# Substitutions in a minibinder against a fungal lipid transfer protein

The target is a phosphatidylglycerol/phosphatidylinositol transfer protein from Agaricales.

Target sequence: MKFTALFSLLSVAATVTAQNIALSFPTANATVTAGQNTTVQVSFPNSLTSVQHVSLVISLASCGQANECPSSAYETLGTPMYVGGFDPQYHESALPPYQNFSVQIPEGTAEGTNLLTVAHFMLLGASFVPILDFSNATVYATSA

Starting minibinder: DQEIIKKGLEKSLKILERIFKKGRFTVAYKILFYKGIDELEEKVNLDEDTKKIIARIRKLLEKYKN

Co-folded model of the target and the binder:
Amino acid sequence: MKFTALFSLLSVAATVTAQNIALSFPTANATVTAGQNTTVQVSFPNSLTSVQHVSLVISLASCGQANECPSSAYETLGTPMYVGGFDPQYHESALPPYQNFSVQIPEGTAEGTNLLTVAHFMLLGASFVPILDFSNATVYATSA
Amino acid sequence: DQEIIKKGLEKSLKILERIFKKGRFTVAYKILFYKGIDELEEKVNLDEDTKKIIARIRKLLEKYKN
Repeated sequence: MKFTALFSLLSVAATVTAQNIALSFPTANATVTAGQNTTVQVSFPNSLTSVQHVSLVISLASCGQANECPSSAYETLGTPMYVGGFDPQYHESALPPYQNFSVQIPEGTAEGTNLLTVAHFMLLGASFVPILDFSNATVYATSA
Repeated sequence: DQEIIKKGLEKSLKILERIFKKGRFTVAYKILFYKGIDELEEKVNLDEDTKKIIARIRKLLEKYKN
């Protein structure tokens, strides 16, 4: 009975070590302008488990004429606006580490709802468990 | 632990296969995975089963050069 509880606690600790990136900005339905830069803030909450941040992609996909983005928009990265590393840092002591990215909204971006997706590849913990993680927000694109 | 790494890679492979089936694979997604797999192979002495999963991921990434 006590050993069973220890295994259950260990399992919960393992699931807690599976961390997600958080997209702090833009917020859902924020307005972005084709051809102009916007700030994307990506946070990574601290945990007891070490993380190797390997790569990050920030991309934009059109949702067409629908008010809600179709599943196909969530299943692709779309047009990349950033491809590179991820090095979140502390800035304010009360906030988790984050990195700001200044990305240009493509000039050909379709007006209306678009899905902004952040894709993150990391190696989690001392065992270097490979994790592919996504965070996204709908944004409204306007013409310049 | 090799088993945890293998399970993580199997989940990643299933995601890639679904994306390929939908025809929405991009070069940015290739870069994301190549960097991740290269770093993993550098840091960990992987067993043969895990190396086979990596080989399948690499073949899938190379099949679509766009």

All structures and binding effects described here are computed, not measured.

1. What does p.Leu32His, in the binder's second helix, do to the starting design, our initial baseline? It is predicted to diminish binding. Leu32 lies against the target's strand residues Ser55, Leu56, Val57, Ala119, Phe121 and Leu132, and forms a backbone hydrogen bond to Ser55. With histidine, the binder cannot be placed reliably. A polar ring probably suits this largely nonpolar surface poorly.

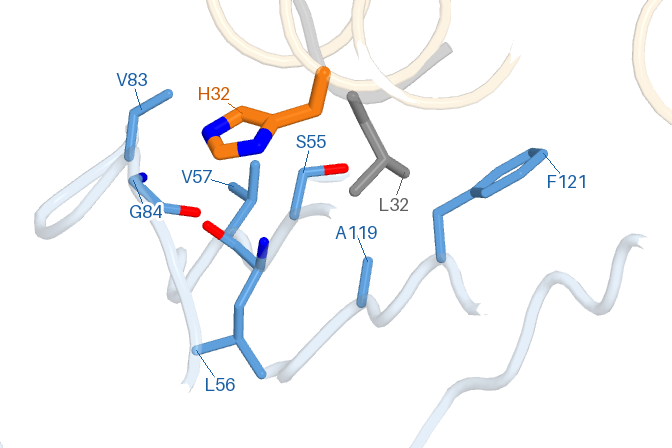
p.Leu32His overlaid on the earlier pose near target Ser55, Val57 and Phe121, with the old side chain gray, the new one orange and target residues blue. These views use one predicted model apiece and draw its polar contacts as dashes; the text follows the consensus of the predictions, so the two can differ.

2. How does p.Leu32Gly fare at the same position? Computed binding goes down, again without a dependable binding mode. Glycine has no side chain to cover the target's Val57, Ala119 and Phe121, and it tends to loosen helices. Together, these rounds suggest that the site needs nonpolar bulk.

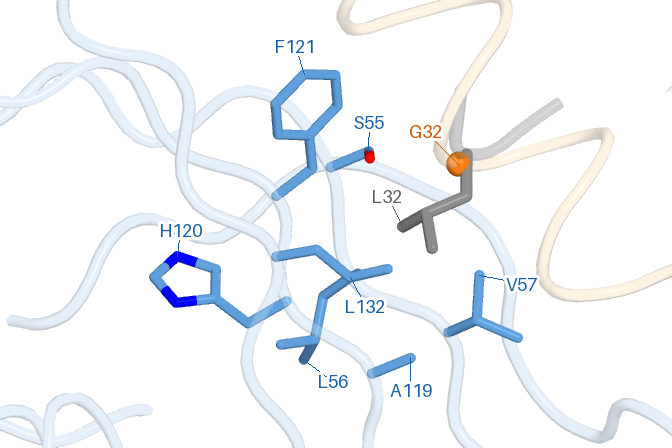
p.Leu32Gly with target Ser55, Val57, Ala119 and Phe121.

3. What follows from p.Phe33Asn, one residue along the helix? The predicted effect is negative. The binder's Phe33 rests against target Phe121 and Leu132, whereas the asparagine variant finds no convincing placement. A small amide is probably a poor replacement for a ring between hydrophobic neighbors.

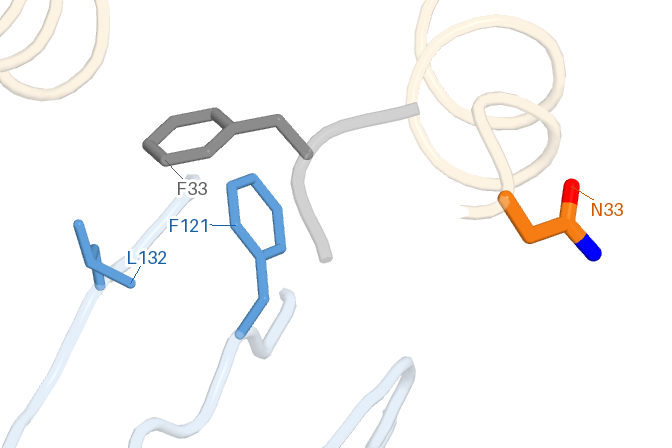
p.Phe33Asn overlaid on the earlier pose beside target Phe121 and Leu132.

4. What happens with p.Glu62Asp, in the binder's third helix? It is predicted to boost binding greatly, and becomes the baseline. Neither acid makes lasting contact with the target. Elsewhere, the binder's Arg24 gains contact with target Glu75, and its Thr26 meets target Thr76 and hydrogen-bonds to that residue's backbone. The effect appears indirect, and the contacts do not explain how shortening this side chain produces it.

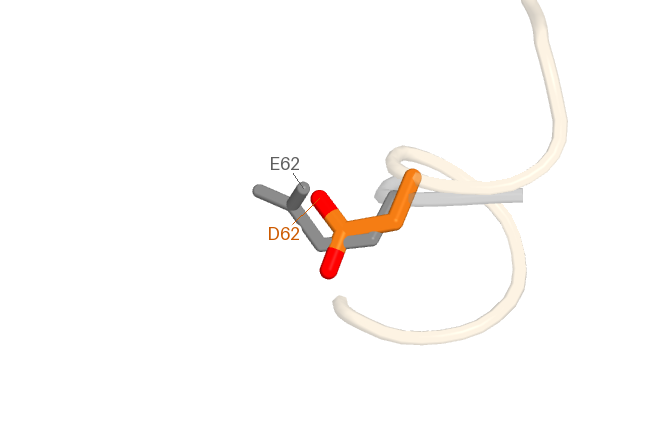
p.Glu62Asp, with no target residue close enough to be drawn.

5. What is the effect of p.Arg24Ala/p.Glu48Asp, in the loop after the binder's first helix and in its third helix? Computed binding falls, so the baseline stands. Arg24 lies along target Ser72, Glu75 and Thr76 and forms a salt bridge with Glu75, which alanine merely grazes. The binder's Arg18 also loses its salt bridge to Glu75. Position 48 has no stable target contact in either form. Lost charge pairing could matter, but the two substitutions cannot be judged separately.

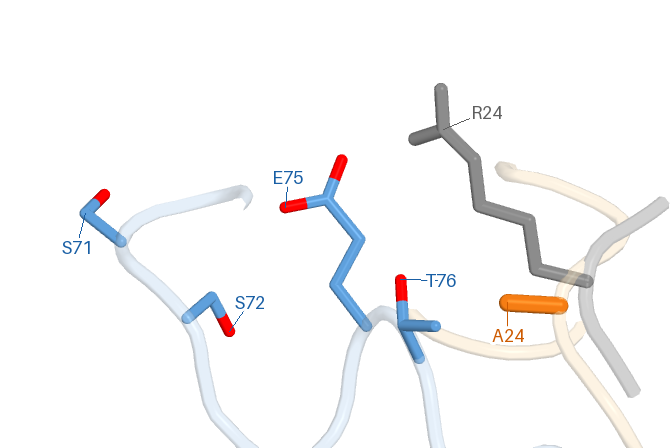
p.Arg24Ala with target Ser72, Glu75 and Thr76.

6. How does the design respond to p.Gly36Glu, in its second helix? Predicted binding drops sharply. Gly36 just brushes target Val54, Ser55 and Phe121. Glutamate presses against Phe121 and the binder shifts, gaining contacts with target Tyr74 while its Leu9 leaves target Pro130. The likely difficulty is fitting a side chain, here a charged one, where the helix runs close to the target.

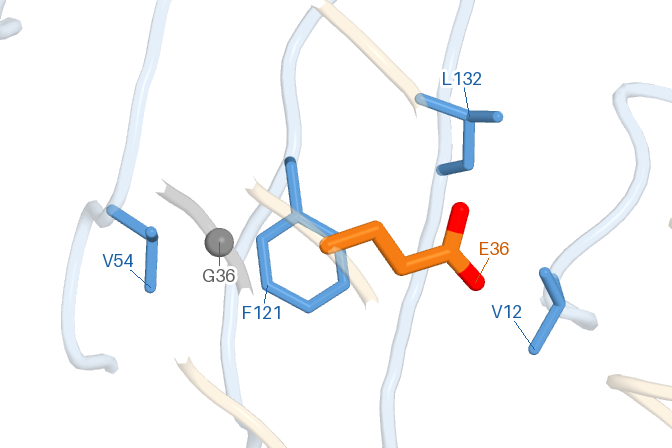
p.Gly36Glu with target Val54, Phe121 and Leu132.

7. What does p.Ser12Ile do in the binder's first helix? The predicted effect is positive, and this variant is the new baseline. Serine scarcely reaches target Leu132, whereas isoleucine nestles against Phe121, Pro130 and Leu132. The binder's Ile15 also gains contact with target Tyr74 and Leu132, although its Lys22 gives up a salt bridge to target Glu75. A branched hydrocarbon plausibly fills space that the small, polar serine leaves open.

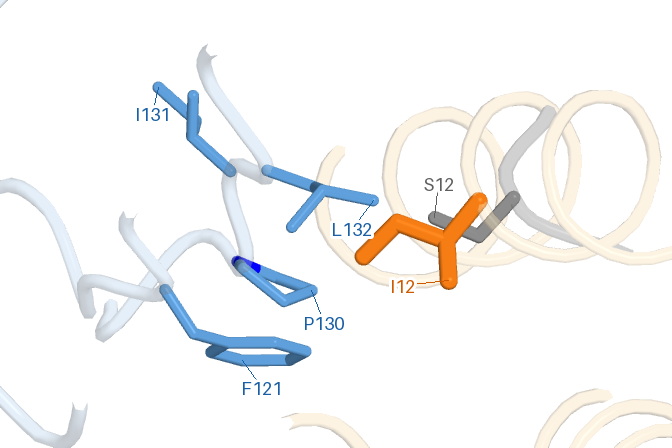
p.Ser12Ile with target Phe121, Pro130 and Leu132.

8. What comes of p.Ile31Leu, in the binder's second helix? It is predicted to diminish binding greatly. Both isomers touch target Val83, so the local contact does not explain the result. Farther away, the binder's Ile12 loses target Pro130 and Leu132, and its Ile15 also loses Leu132. Different branching may alter how the helices sit on the target.

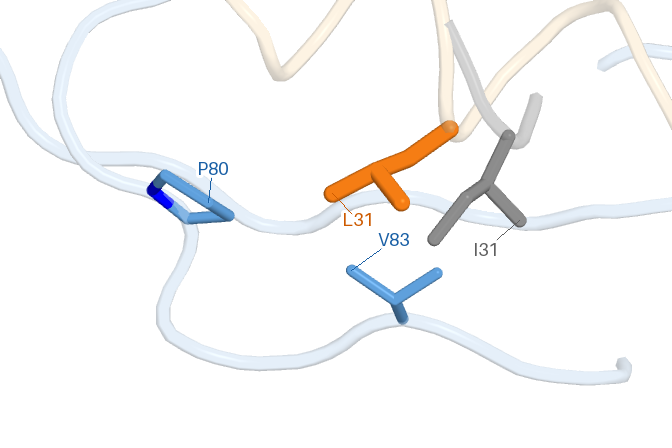
p.Ile31Leu with target Pro80 and Val83.

9. How does p.Gly36Leu, in the same helix, compare with the baseline? Computed binding goes down steeply. Leucine lies against target Val54, Phe121, Leu123 and Pro130, where glycine makes only glancing contact. However, the binder's Leu32 loses both its backbone hydrogen bond to target Ser55 and its contact with Ala119. Since charged and nonpolar replacements both fare badly, size is the likely problem: added bulk may keep the helix from seating.

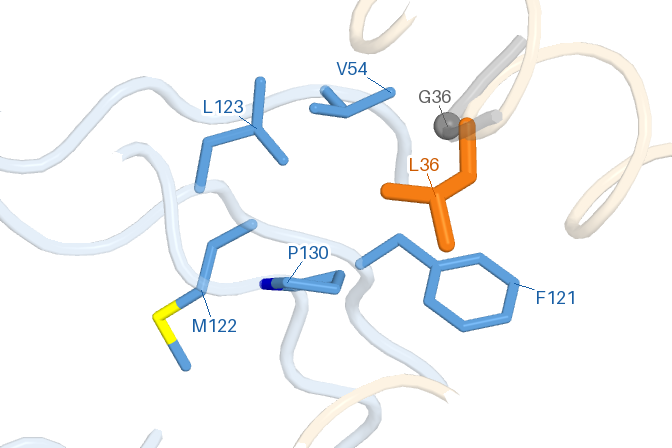
p.Gly36Leu with target Val54, Phe121, Leu123 and Pro130.

10. What results from p.Arg18Lys/p.Arg24Ala, in the binder's first helix and the following loop? Predicted binding is essentially unchanged, and the baseline is kept. Lys18 retains the arginine's contact with target Tyr74 but not its salt bridge to Glu75. Ala24 settles against target Glu75 and Leu77, which Arg24 only skims in this baseline. Neither arginine seems essential here, though opposing effects could cancel.

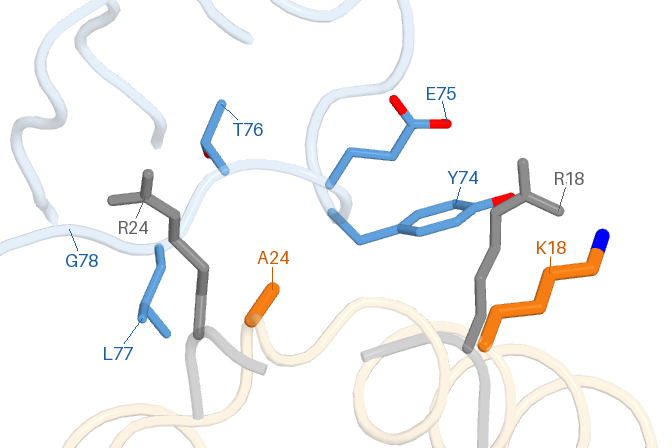
p.Arg18Lys/p.Arg24Ala with target Tyr74, Glu75 and Leu77.

11. What does p.Ile37Phe bring to the binder's second helix? The predicted effect is negative. Phenylalanine makes fuller contact with target Phe121 than isoleucine does, but the binder's Ile15 and Arg18 lose target Tyr74, and its Lys35 loses target Ser55. The larger ring may gain its local contact at the expense of the overall fit.

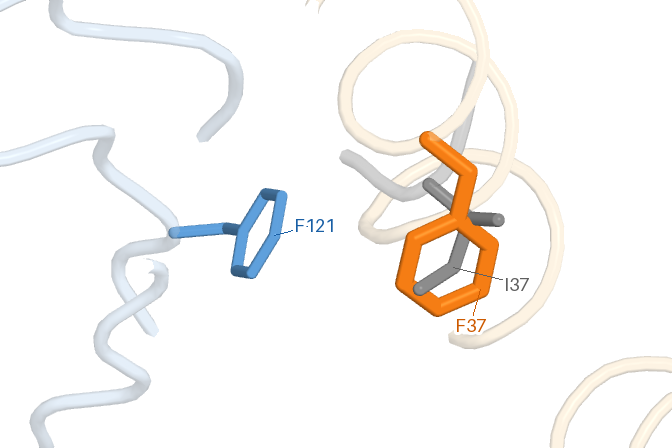
p.Ile37Phe beside target Phe121.

12. How does p.Glu39Pro fare, farther along that helix? Computed binding declines by a large margin. Glu39 lies against target Val54 and Leu123, while proline keeps only Val54. The binder's Ile15 also parts from target Tyr74 and Leu132. Proline lacks the backbone NH used in helical hydrogen bonding, so it probably distorts the helix as well as shortening the side chain's reach.

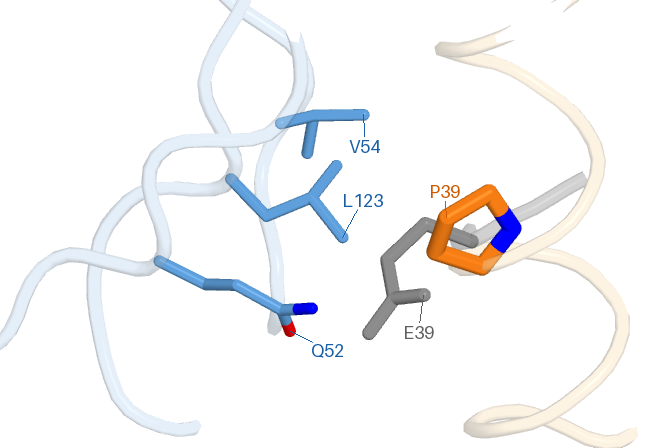
p.Glu39Pro with target Gln52, Val54 and Leu123.

13. What happens with p.Arg18Tyr/p.Thr26Glu, in the binder's first helix and the following loop? Computed binding stays about level, and the pair is not adopted. Tyr18 keeps contact with target Tyr74 but cannot form the salt bridge to Glu75. Glu26 meets target Gly78 more fully than threonine does. As in round 10, that salt bridge appears dispensable, with the same caution about paired substitutions.

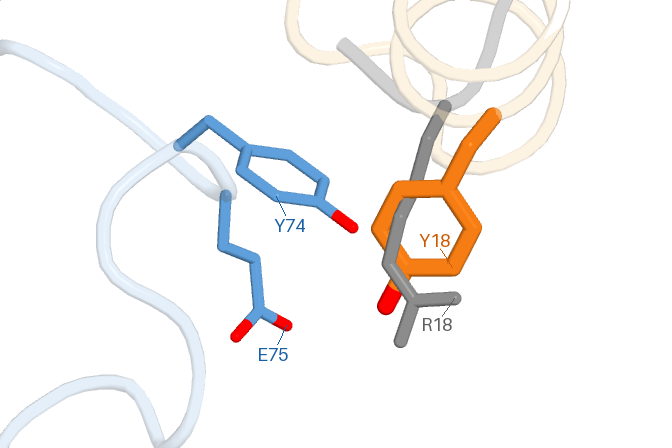
p.Arg18Tyr with target Tyr74 and Glu75.

14. What is the effect of p.Arg24Gln/p.Val27Lys, in that loop and at the start of the binder's second helix? The pair is predicted to boost binding and becomes the baseline. Where Arg24 only skims target Glu75 and Leu77, Gln24 rests against Glu75 and hydrogen-bonds to the backbone of Leu77. Position 27 has no persistent target contact as valine or lysine. An amide suits an exposed backbone and may explain the gain, but neither substitution is tested alone.

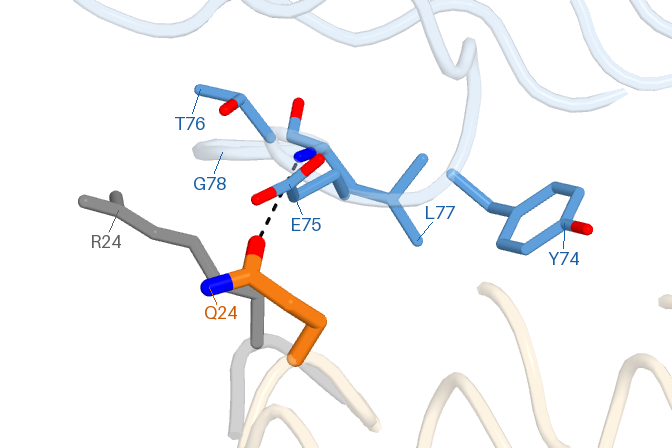
p.Arg24Gln with target Glu75, Thr76 and Leu77.

15. What does p.Leu32Asp do in the binder's second helix? Its predicted effect is strongly negative. Aspartate keeps the backbone hydrogen bond to target Ser55 but loses leucine's packing against Ser55, Leu56, Val57, Ala119 and Phe121. The binder shifts, and its first helix lets go of target Tyr74. A short, charged side chain presumably cannot replace the nonpolar cover, in keeping with rounds 1 and 2.

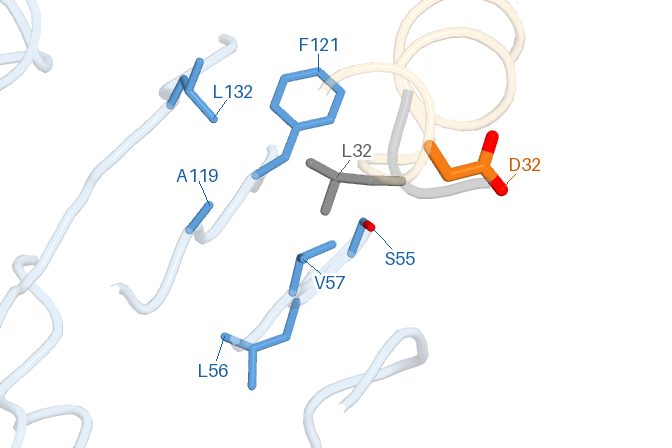
p.Leu32Asp with target Ser55, Val57, Ala119 and Phe121.

16. What follows from p.Leu32Met/p.Phe33Trp, in the same helix? Computed binding goes down greatly, and the baseline stands. Met32 keeps most of leucine's neighbors and adds target His120, but loses Leu56 and the backbone hydrogen bond to Ser55. Trp33 adds target Phe121 to phenylalanine's contact with Leu132. Meanwhile, the binder's Ile15, Arg18 and Ile19 all lose target Tyr74. Shape seems to matter as well as hydrophobicity, although either substitution could be responsible.

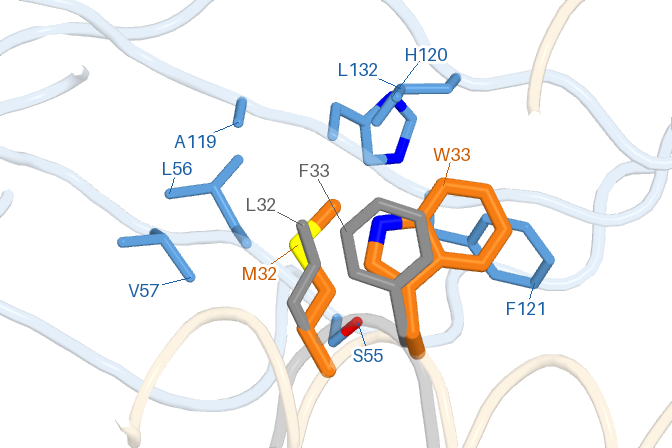
p.Leu32Met/p.Phe33Trp with target Ser55, Val57, Phe121 and Leu132.

The best design overall comes from round 14 and carries p.Ser12Ile/p.Arg24Gln/p.Val27Lys/p.Glu62Asp. Its interface is modelled with confidence, and it is predicted to bind far better than the starting design.

Final minibinder: DQEIIKKGLEKILKILERIFKKGQFTKAYKILFYKGIDELEEKVNLDEDTKKIIARIRKLLDKYKN

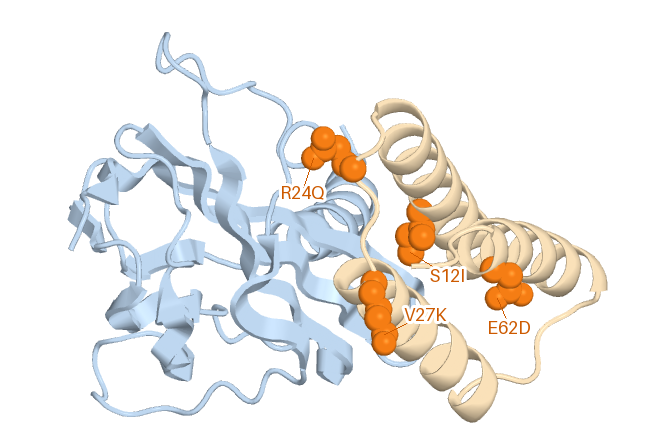
The final complex, with the target pale blue, the binder pale orange and side chains that differ from the start as orange spheres.

For this target, the predictions favor closely fitted nonpolar side chains across its strands. On the binder, that means Leu32 over target Val57, Ala119 and Phe121, Phe33 beside target Leu132, and Ile12 against target Phe121, Pro130 and Leu132. They also favor keeping isoleucine at binder positions 31 and 37, glycine at 36, and a helix-compatible residue such as glutamate at 39, near target Val54 and Leu123.

At the target's loop from Tyr74 to Leu77, the favored design supplies nonpolar contact through Ile15 and Ile19 and a hydrogen bond through Gln24, whose benefit is known only together with Lys27. Binder position 18 appears tolerant, and its salt bridge to target Glu75 optional. Asp62 is favored too, for reasons the contacts leave unclear.

The predictions argue against polar residues or glycine at binder position 32, a small polar residue at 33, added bulk at 36 or 37, proline at 39, and methionine with tryptophan at 32 and 33. They reward extra contact chiefly where there is room for it without unseating the rest of the binder.